User: The target is an ASCH domain-containing protein from Alphaproteobacteria.

Target sequence: MADTIPAITVWQPWATLIALKLKPWEFRKWPAPKSLVGRRLAIHAGARPMKKDELKELLLMLRKEGEMGTGLEVEPSIELLERCLAGLALPLSHIVCTVRLGTPILASQLPARYVDSDRINHQMFAWPMEEVRALEPPVPATGAQGFWNWKGADAHG

Starting nanobody, numbered sequentially like the target: EVQLQASGGGLVQAGGSLRLSCAASGRTFNSARMAWFRQAPGKEREFVTAITRIYGLTSYTDSVKGRFTISRDNAKNTVYLEMNSLKPEDTAVYYCATQDPDTFGPFRQPDGYNYWGQGTQVTVSS

Predicted complex (target, then binder):
Amino acid sequence: MADTIPAITVWQPWATLIALKLKPWEFRKWPAPKSLVGRRLAIHAGARPMKKDELKELLLMLRKEGEMGTGLEVEPSIELLERCLAGLALPLSHIVCTVRLGTPILASQLPARYVDSDRINHQMFAWPMEEVRALEPPVPATGAQGFWNWKGADAHG
Amino acid sequence: EVQLQASGGGLVQAGGSLRLSCAASGRTFNSARMAWFRQAPGKEREFVTAITRIYGLTSYTDSVKGRFTISRDNAKNTVYLEMNSLKPEDTAVYYCATQDPDTFGPFRQPDGYNYWGQGTQVTVSS
């Protein structure tokens, strides 16, 4: 196989929040495969457009619950989301960064209960997003469900 | 390795303005955020403001909001701090800071930053 790295698809604004080092945990229903822990993982922003009501809900959580309720760096995340509501477009169907995948833990084991907008109140695994390296610019890519292999890895490491 | 050179400090009367700059050299294009901290005599170093490389997202300590503006020129790998409506309580050594690209850390705390400049003195007379 040519040089590839595993990729996962994450909806916006969450993919960009990872790329900016504002979101240290990606929440999933299951632990990452052990063979991928410690390896580089590409973060692909999916094709799904951001929805204004979801952005407003996340802003409310940031303002009310802060880092404890969201797991996000509060003020820069608020600014990003406000600019998105005002028309800032984030990349869709692009690789936005690579990360080193840390050892997953149960989300209930975190000191604060972090949630993203689509998995509230479920016991989920937290995947640490470590050693983040943003792609500048992001690279176009079509994603797939689950883990998939991104063939652009040798250009962007 | 990253080296940071801060400049632009000086003596100014209350109500005045100053512009600080901080130029980074070395691994300059990989810095995810740059920040200003300050330390008044007998006090701990405190967060003033920070800006991200991508999108220019900012954070300010409450006491400077509306008076200070951070900006970044990524081509020059330089961050600026425009300080307006200066008050005697703004008197401090101002330090610029940045992080290793591989480091994660708190946005508003000193332990989120790995590289520090030597500082520039700002003195605001009443």

Expert: All structures and binding changes here are computed predictions, not measurements.

User: What does the nanobody mutation Asp102 to Leu do in the first round?

Expert: Computed binding goes down, so the starting design remains the incumbent. In CDR3, Asp102 rests against the target's Glu131 and forms a salt bridge with its Arg133. Leucine keeps only the Glu131 contact, and a greasy side chain may be ill suited to such charged surroundings.

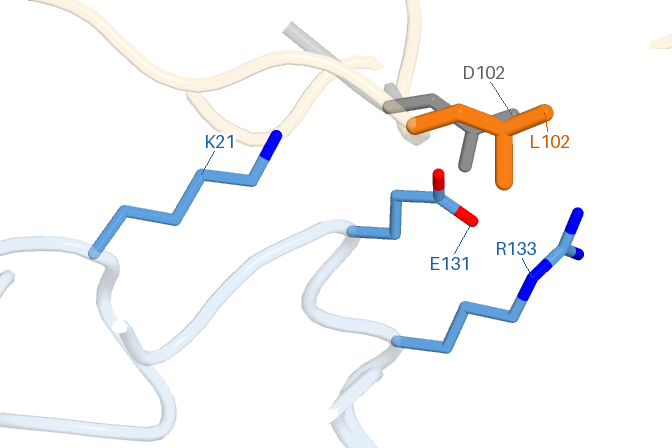
Asp102 to Leu, with the old side chain gray, the new one orange, and target Lys21, Glu131 and Arg133 blue. Only one of the repeated predictions is pictured each time, with dashes for its possible hydrogen bonds; the discussion ignores those that don't recur across predictions.

User: What about Gln99 to Asn?

Expert: The variant is predicted to bind more weakly and is set aside. Gln99, in CDR3, only grazes the target's Lys21. Asparagine offers the same amide with less reach, which might matter, but there is no reliable pose to check that against.

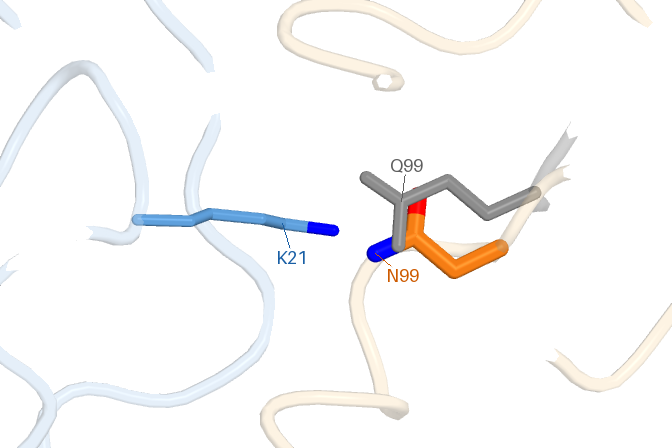
Gln99 to Asn, with target Lys21.

User: And Tyr55 to Phe?

Expert: Computed binding falls sharply, and the incumbent stays. This CDR2 tyrosine nestles among the target's Leu20, Leu80, Leu88 and Leu90, while its backbone hydrogen-bonds to target Arg83. Phenylalanine lacks only the hydroxyl, but the variant cannot be placed with confidence, leaving the cause unclear.

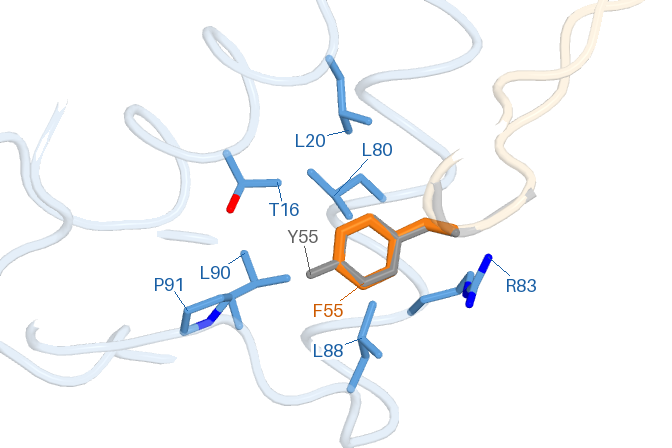
Tyr55 to Phe, with target Leu20, Leu80, Arg83, Leu88 and Leu90.

User: How does Ser59 to Gly fare?

Expert: Computed binding is about unchanged, and serine is retained. Ser59, in CDR2, lies against the target's Glu75 and hydrogen-bonds to it, whereas glycine hardly makes contact. That suggests the hydrogen bond contributes little.

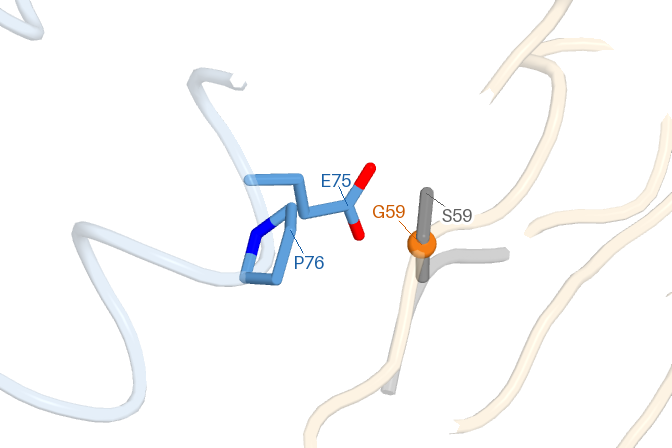
Ser59 to Gly, with target Glu75 and Pro76.

User: What about Ser59 to Arg?

Expert: This design is predicted to bind far more weakly and is dropped. Arginine might seem a natural partner for the target's Glu75, but no dependable pose emerges. Since glycine is tolerated, the likelier problem is too little room for a long side chain.

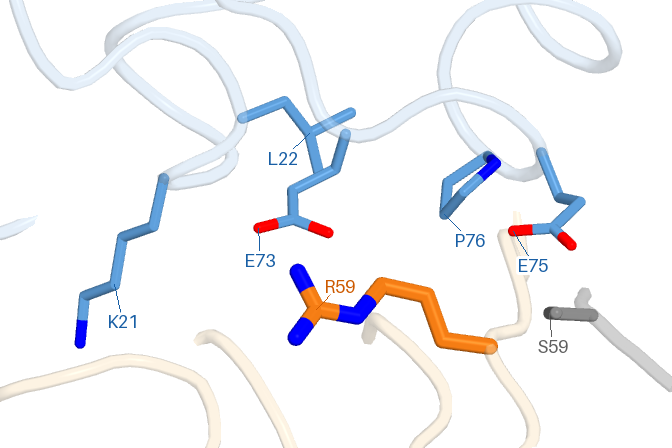
Ser59 to Arg, with target Glu73, Glu75 and Pro76.

User: What happens with Phe104 to Arg?

Expert: Computed binding goes up, making this the incumbent. Phe104, in CDR3, sits against the target's Lys21, Pro24 and Val132. Arginine instead lies along target Glu130 and forms a salt bridge with it. A flexible, positive side chain seems to suit this acidic stretch better than an aromatic ring does.

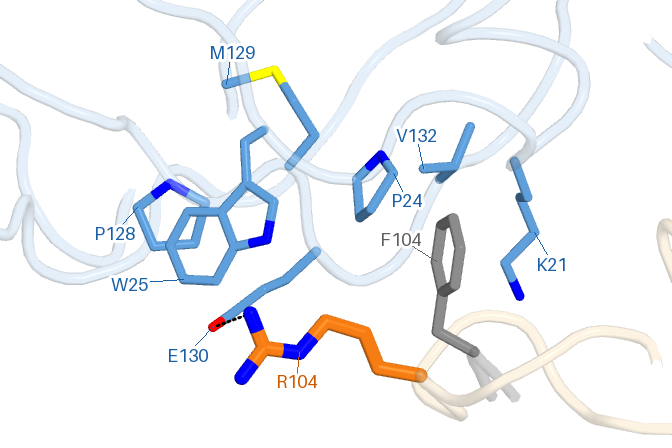
Phe104 to Arg, with target Lys21, Pro24, Glu130 and Val132.

User: With Arg104 in place, what does Tyr55 to Phe do?

Expert: Computed binding again drops steeply, so tyrosine stays. This time phenylalanine has a clear pose, keeping the leucine contacts and the backbone bond to target Arg83 while also touching target Thr16. The hydroxyl appears to matter, but these contacts do not explain why.

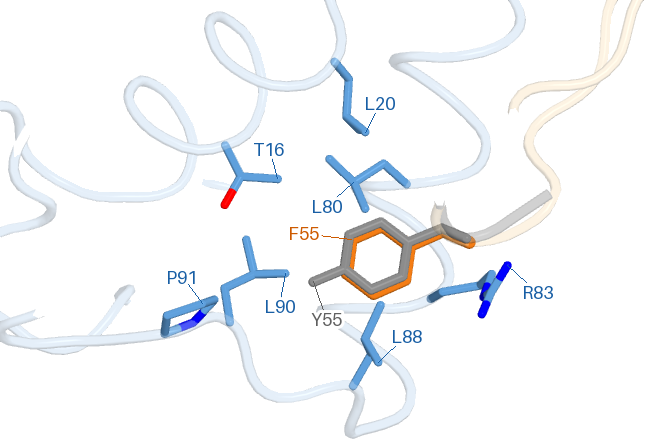
Tyr55 to Phe, with target Thr16, Leu20, Leu80, Arg83, Leu88 and Leu90.

User: And Asp102 to Leu on this incumbent?

Expert: It is predicted to bind more weakly here too, and is not kept. Asp102 now has no salt bridge and sits near the like charge of the target's Glu131. Leucine keeps that contact without the repulsion, yet still loses. The bridge to target Arg133 therefore cannot be the whole story, and a general preference for polarity may fit both rounds.

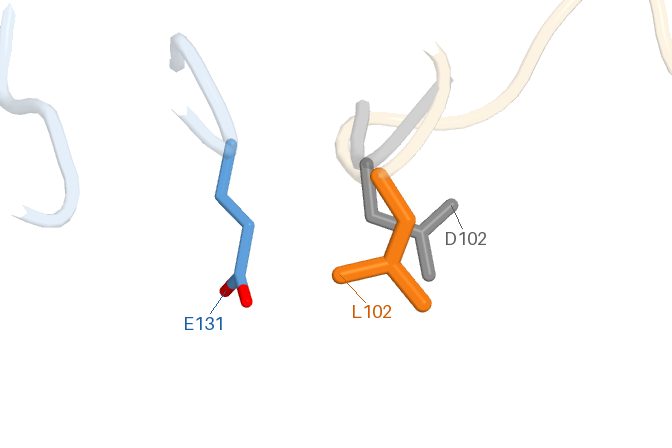
Asp102 to Leu, with target Glu131.

User: How does Ser59 to Arg do alongside Arg104?

Expert: Computed binding goes far down, leaving the incumbent in place. Serine still hydrogen-bonds to the target's Glu75, while the arginine variant again has no trustworthy placement. Crowding remains a plausible reading.

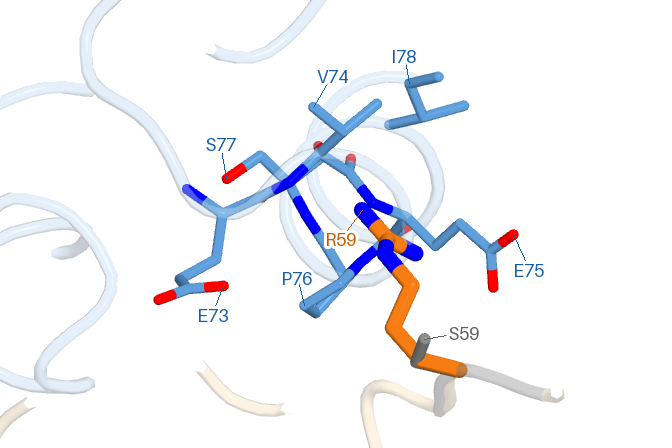
Ser59 to Arg, laid onto the earlier design's pose, with target Glu73, Val74, Glu75 and Pro76.

User: What about Ser59 to Tyr?

Expert: Much weaker binding is predicted, and serine stays. Where the ring would sit relative to the target's Glu75 is uncertain. With two chemically different large residues failing and glycine tolerated, size looks like the constraint beside this target helix.

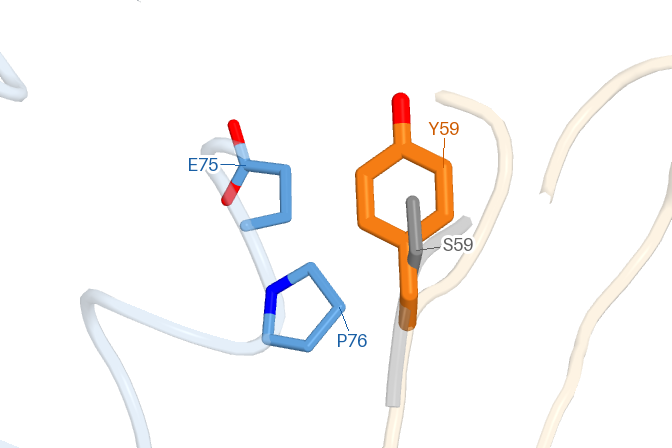
Ser59 to Tyr, with target Glu75 and Pro76.

User: What does Gln99 to Asp do?

Expert: The design is predicted to bind more tightly and becomes the incumbent, carrying Asp99 and Arg104. In the previous incumbent, Gln99 hydrogen-bonds to the target's Lys21. Aspartate turns this into a salt bridge, and that charge pairing probably drives the gain.

Other contacts shift too. The binder's Asn30 and Arg104 gain hydrogen bonds to the backbones of target Ala134 and Pro24, respectively. Its Arg33 and Pro101 lose hydrogen bonds with target Lys21, and its Asp102 stops leaning on target Glu131.

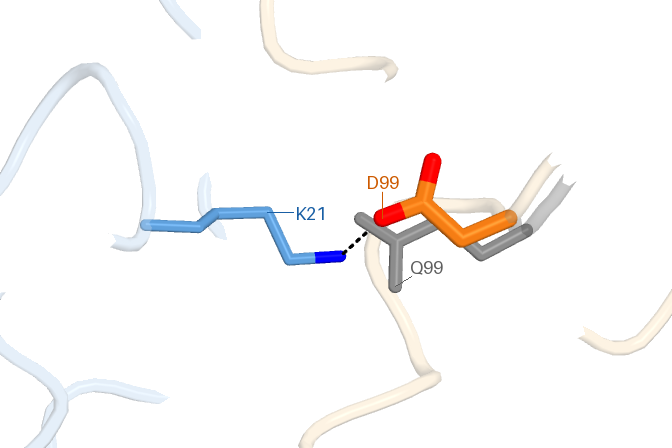
Gln99 to Asp, with target Lys21.

User: And Asp99 to Glu?

Expert: Computed binding goes down, so aspartate is retained. Glutamate preserves the salt bridge and adds packing against the target's Lys21, while the binder's Arg104 settles against target Pro24. The contacts alone do not account for the loss, though the longer, more flexible side chain may hold its charge less favorably.

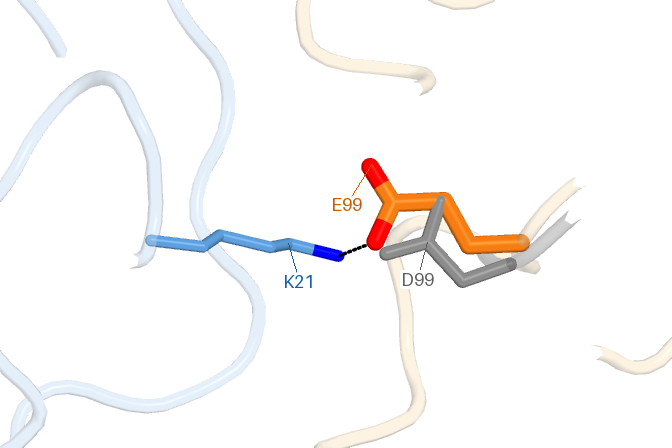
Asp99 to Glu, with target Lys21.

User: How does Leu57 to Trp fare?

Expert: It is predicted to bind far more weakly and is discarded. Leu57, in CDR2, fits against Pro76, Glu79 and Leu80 on a target helix. Tryptophan is also hydrophobic but may be too bulky for that spot, although its position cannot be modelled reliably.

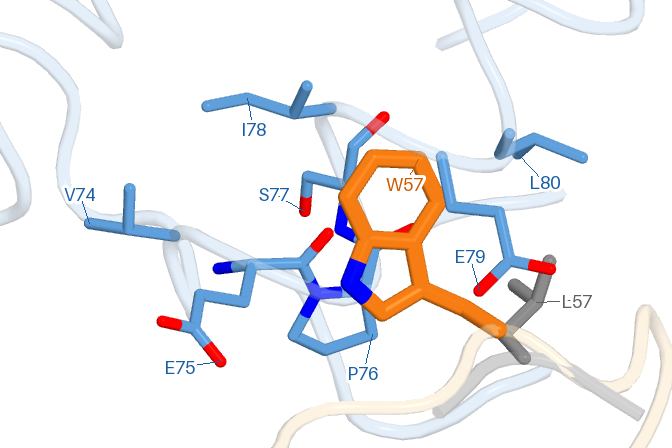
Leu57 to Trp, laid onto the earlier design's pose, with target Pro76, Glu79 and Leu80.

User: What about Tyr55 to Gly?

Expert: There is a large fall in computed binding, and the incumbent holds. Glycine removes the ring that covers the target's Thr16 and leucine cluster, and the variant finds no convincing pose. Lost hydrophobic packing is a likely cause, perhaps together with a floppier loop.

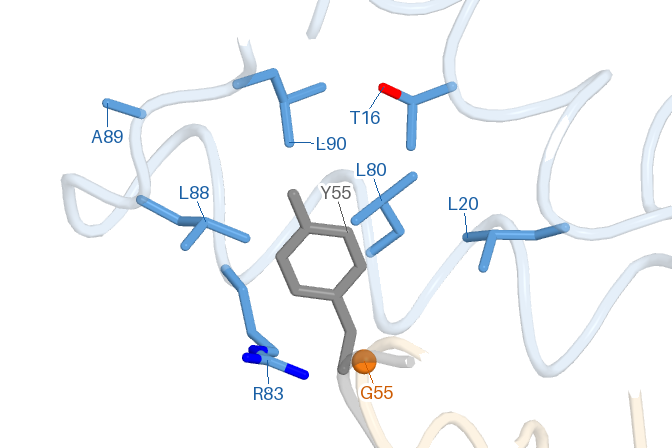
Tyr55 to Gly, with target Thr16, Leu20, Leu80, Leu88 and Leu90.

User: What happens with Asp100 to Thr?

Expert: Computed binding rises, and Thr100 joins Asp99 and Arg104 in the incumbent. Either residue at this CDR3 position hydrogen-bonds to the target's Lys21 through its own backbone, so the contacts offer no explanation. Shedding a negative charge beside the binder's Asp99 and Asp102 might help the loop settle.

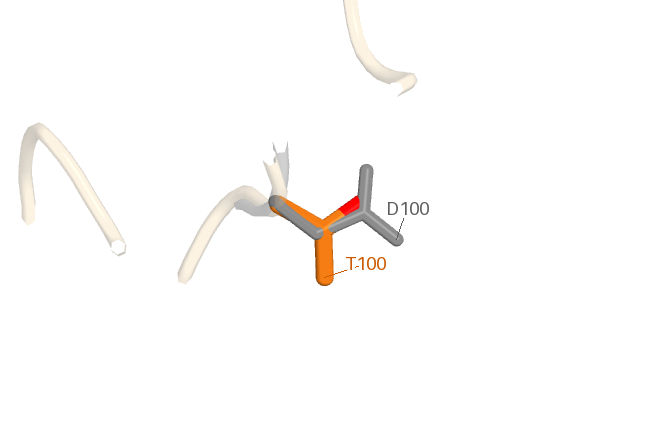
Asp100 to Thr, with no target residue close enough to be drawn.

User: And Ile54 to Ala?

Expert: Predicted binding stays about level, and the incumbent keeps isoleucine. Ile54, in CDR2, presses against the target's Leu20 and Glu136, which alanine only brushes. That packing seems to add little.

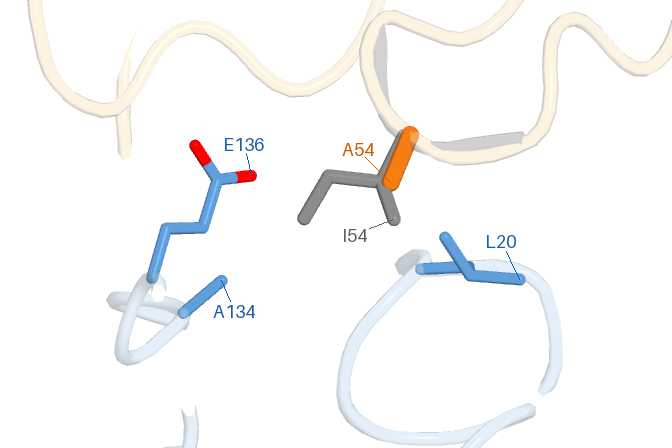
Ile54 to Ala, with target Leu20, Ala134 and Glu136.

User: Which design is best overall?

Expert: The one combining Gln99 to Asp, Asp100 to Thr and Phe104 to Arg. It is predicted to bind far more tightly than the start, with a confidently modelled interface.

Its sequence: EVQLQASGGGLVQAGGSLRLSCAASGRTFNSARMAWFRQAPGKEREFVTAITRIYGLTSYTDSVKGRFTISRDNAKNTVYLEMNSLKPEDTAVYYCATDTPDTRGPFRQPDGYNYWGQGTQVTVSS

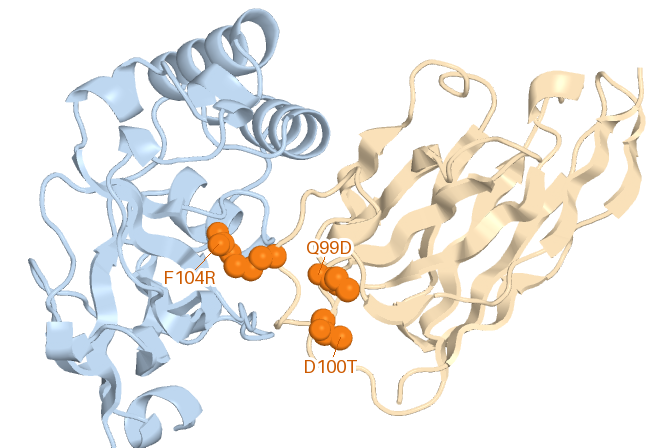
The final complex, with the target pale blue, the binder pale orange and the side chains that differ from the start as orange spheres.

User: What does this target want from a binder?

Expert: In CDR2, the predictions favor tyrosine at 55 against the target's leucine cluster, leucine at 57 against its helix, and a small residue at 59 beside its Glu75. Position 54 tolerates trimming to alanine.

In CDR3, they favor a short acid at 99 for target Lys21, threonine over aspartate at 100, and aspartate over leucine at 102. They also favor arginine at 104 beside target Glu130, although the final model shows packing there without the salt bridge. The binder's Arg53 and Arg108 pair with target Glu136 and Glu75, respectively, and its Thr58 and Phe107 also make contact, but no round tests them.

The changes to avoid, judging by computed binding, are bulk at 57 or 59, loss of the ring or even the hydroxyl at 55, leucine at 102, and asparagine or glutamate at 99.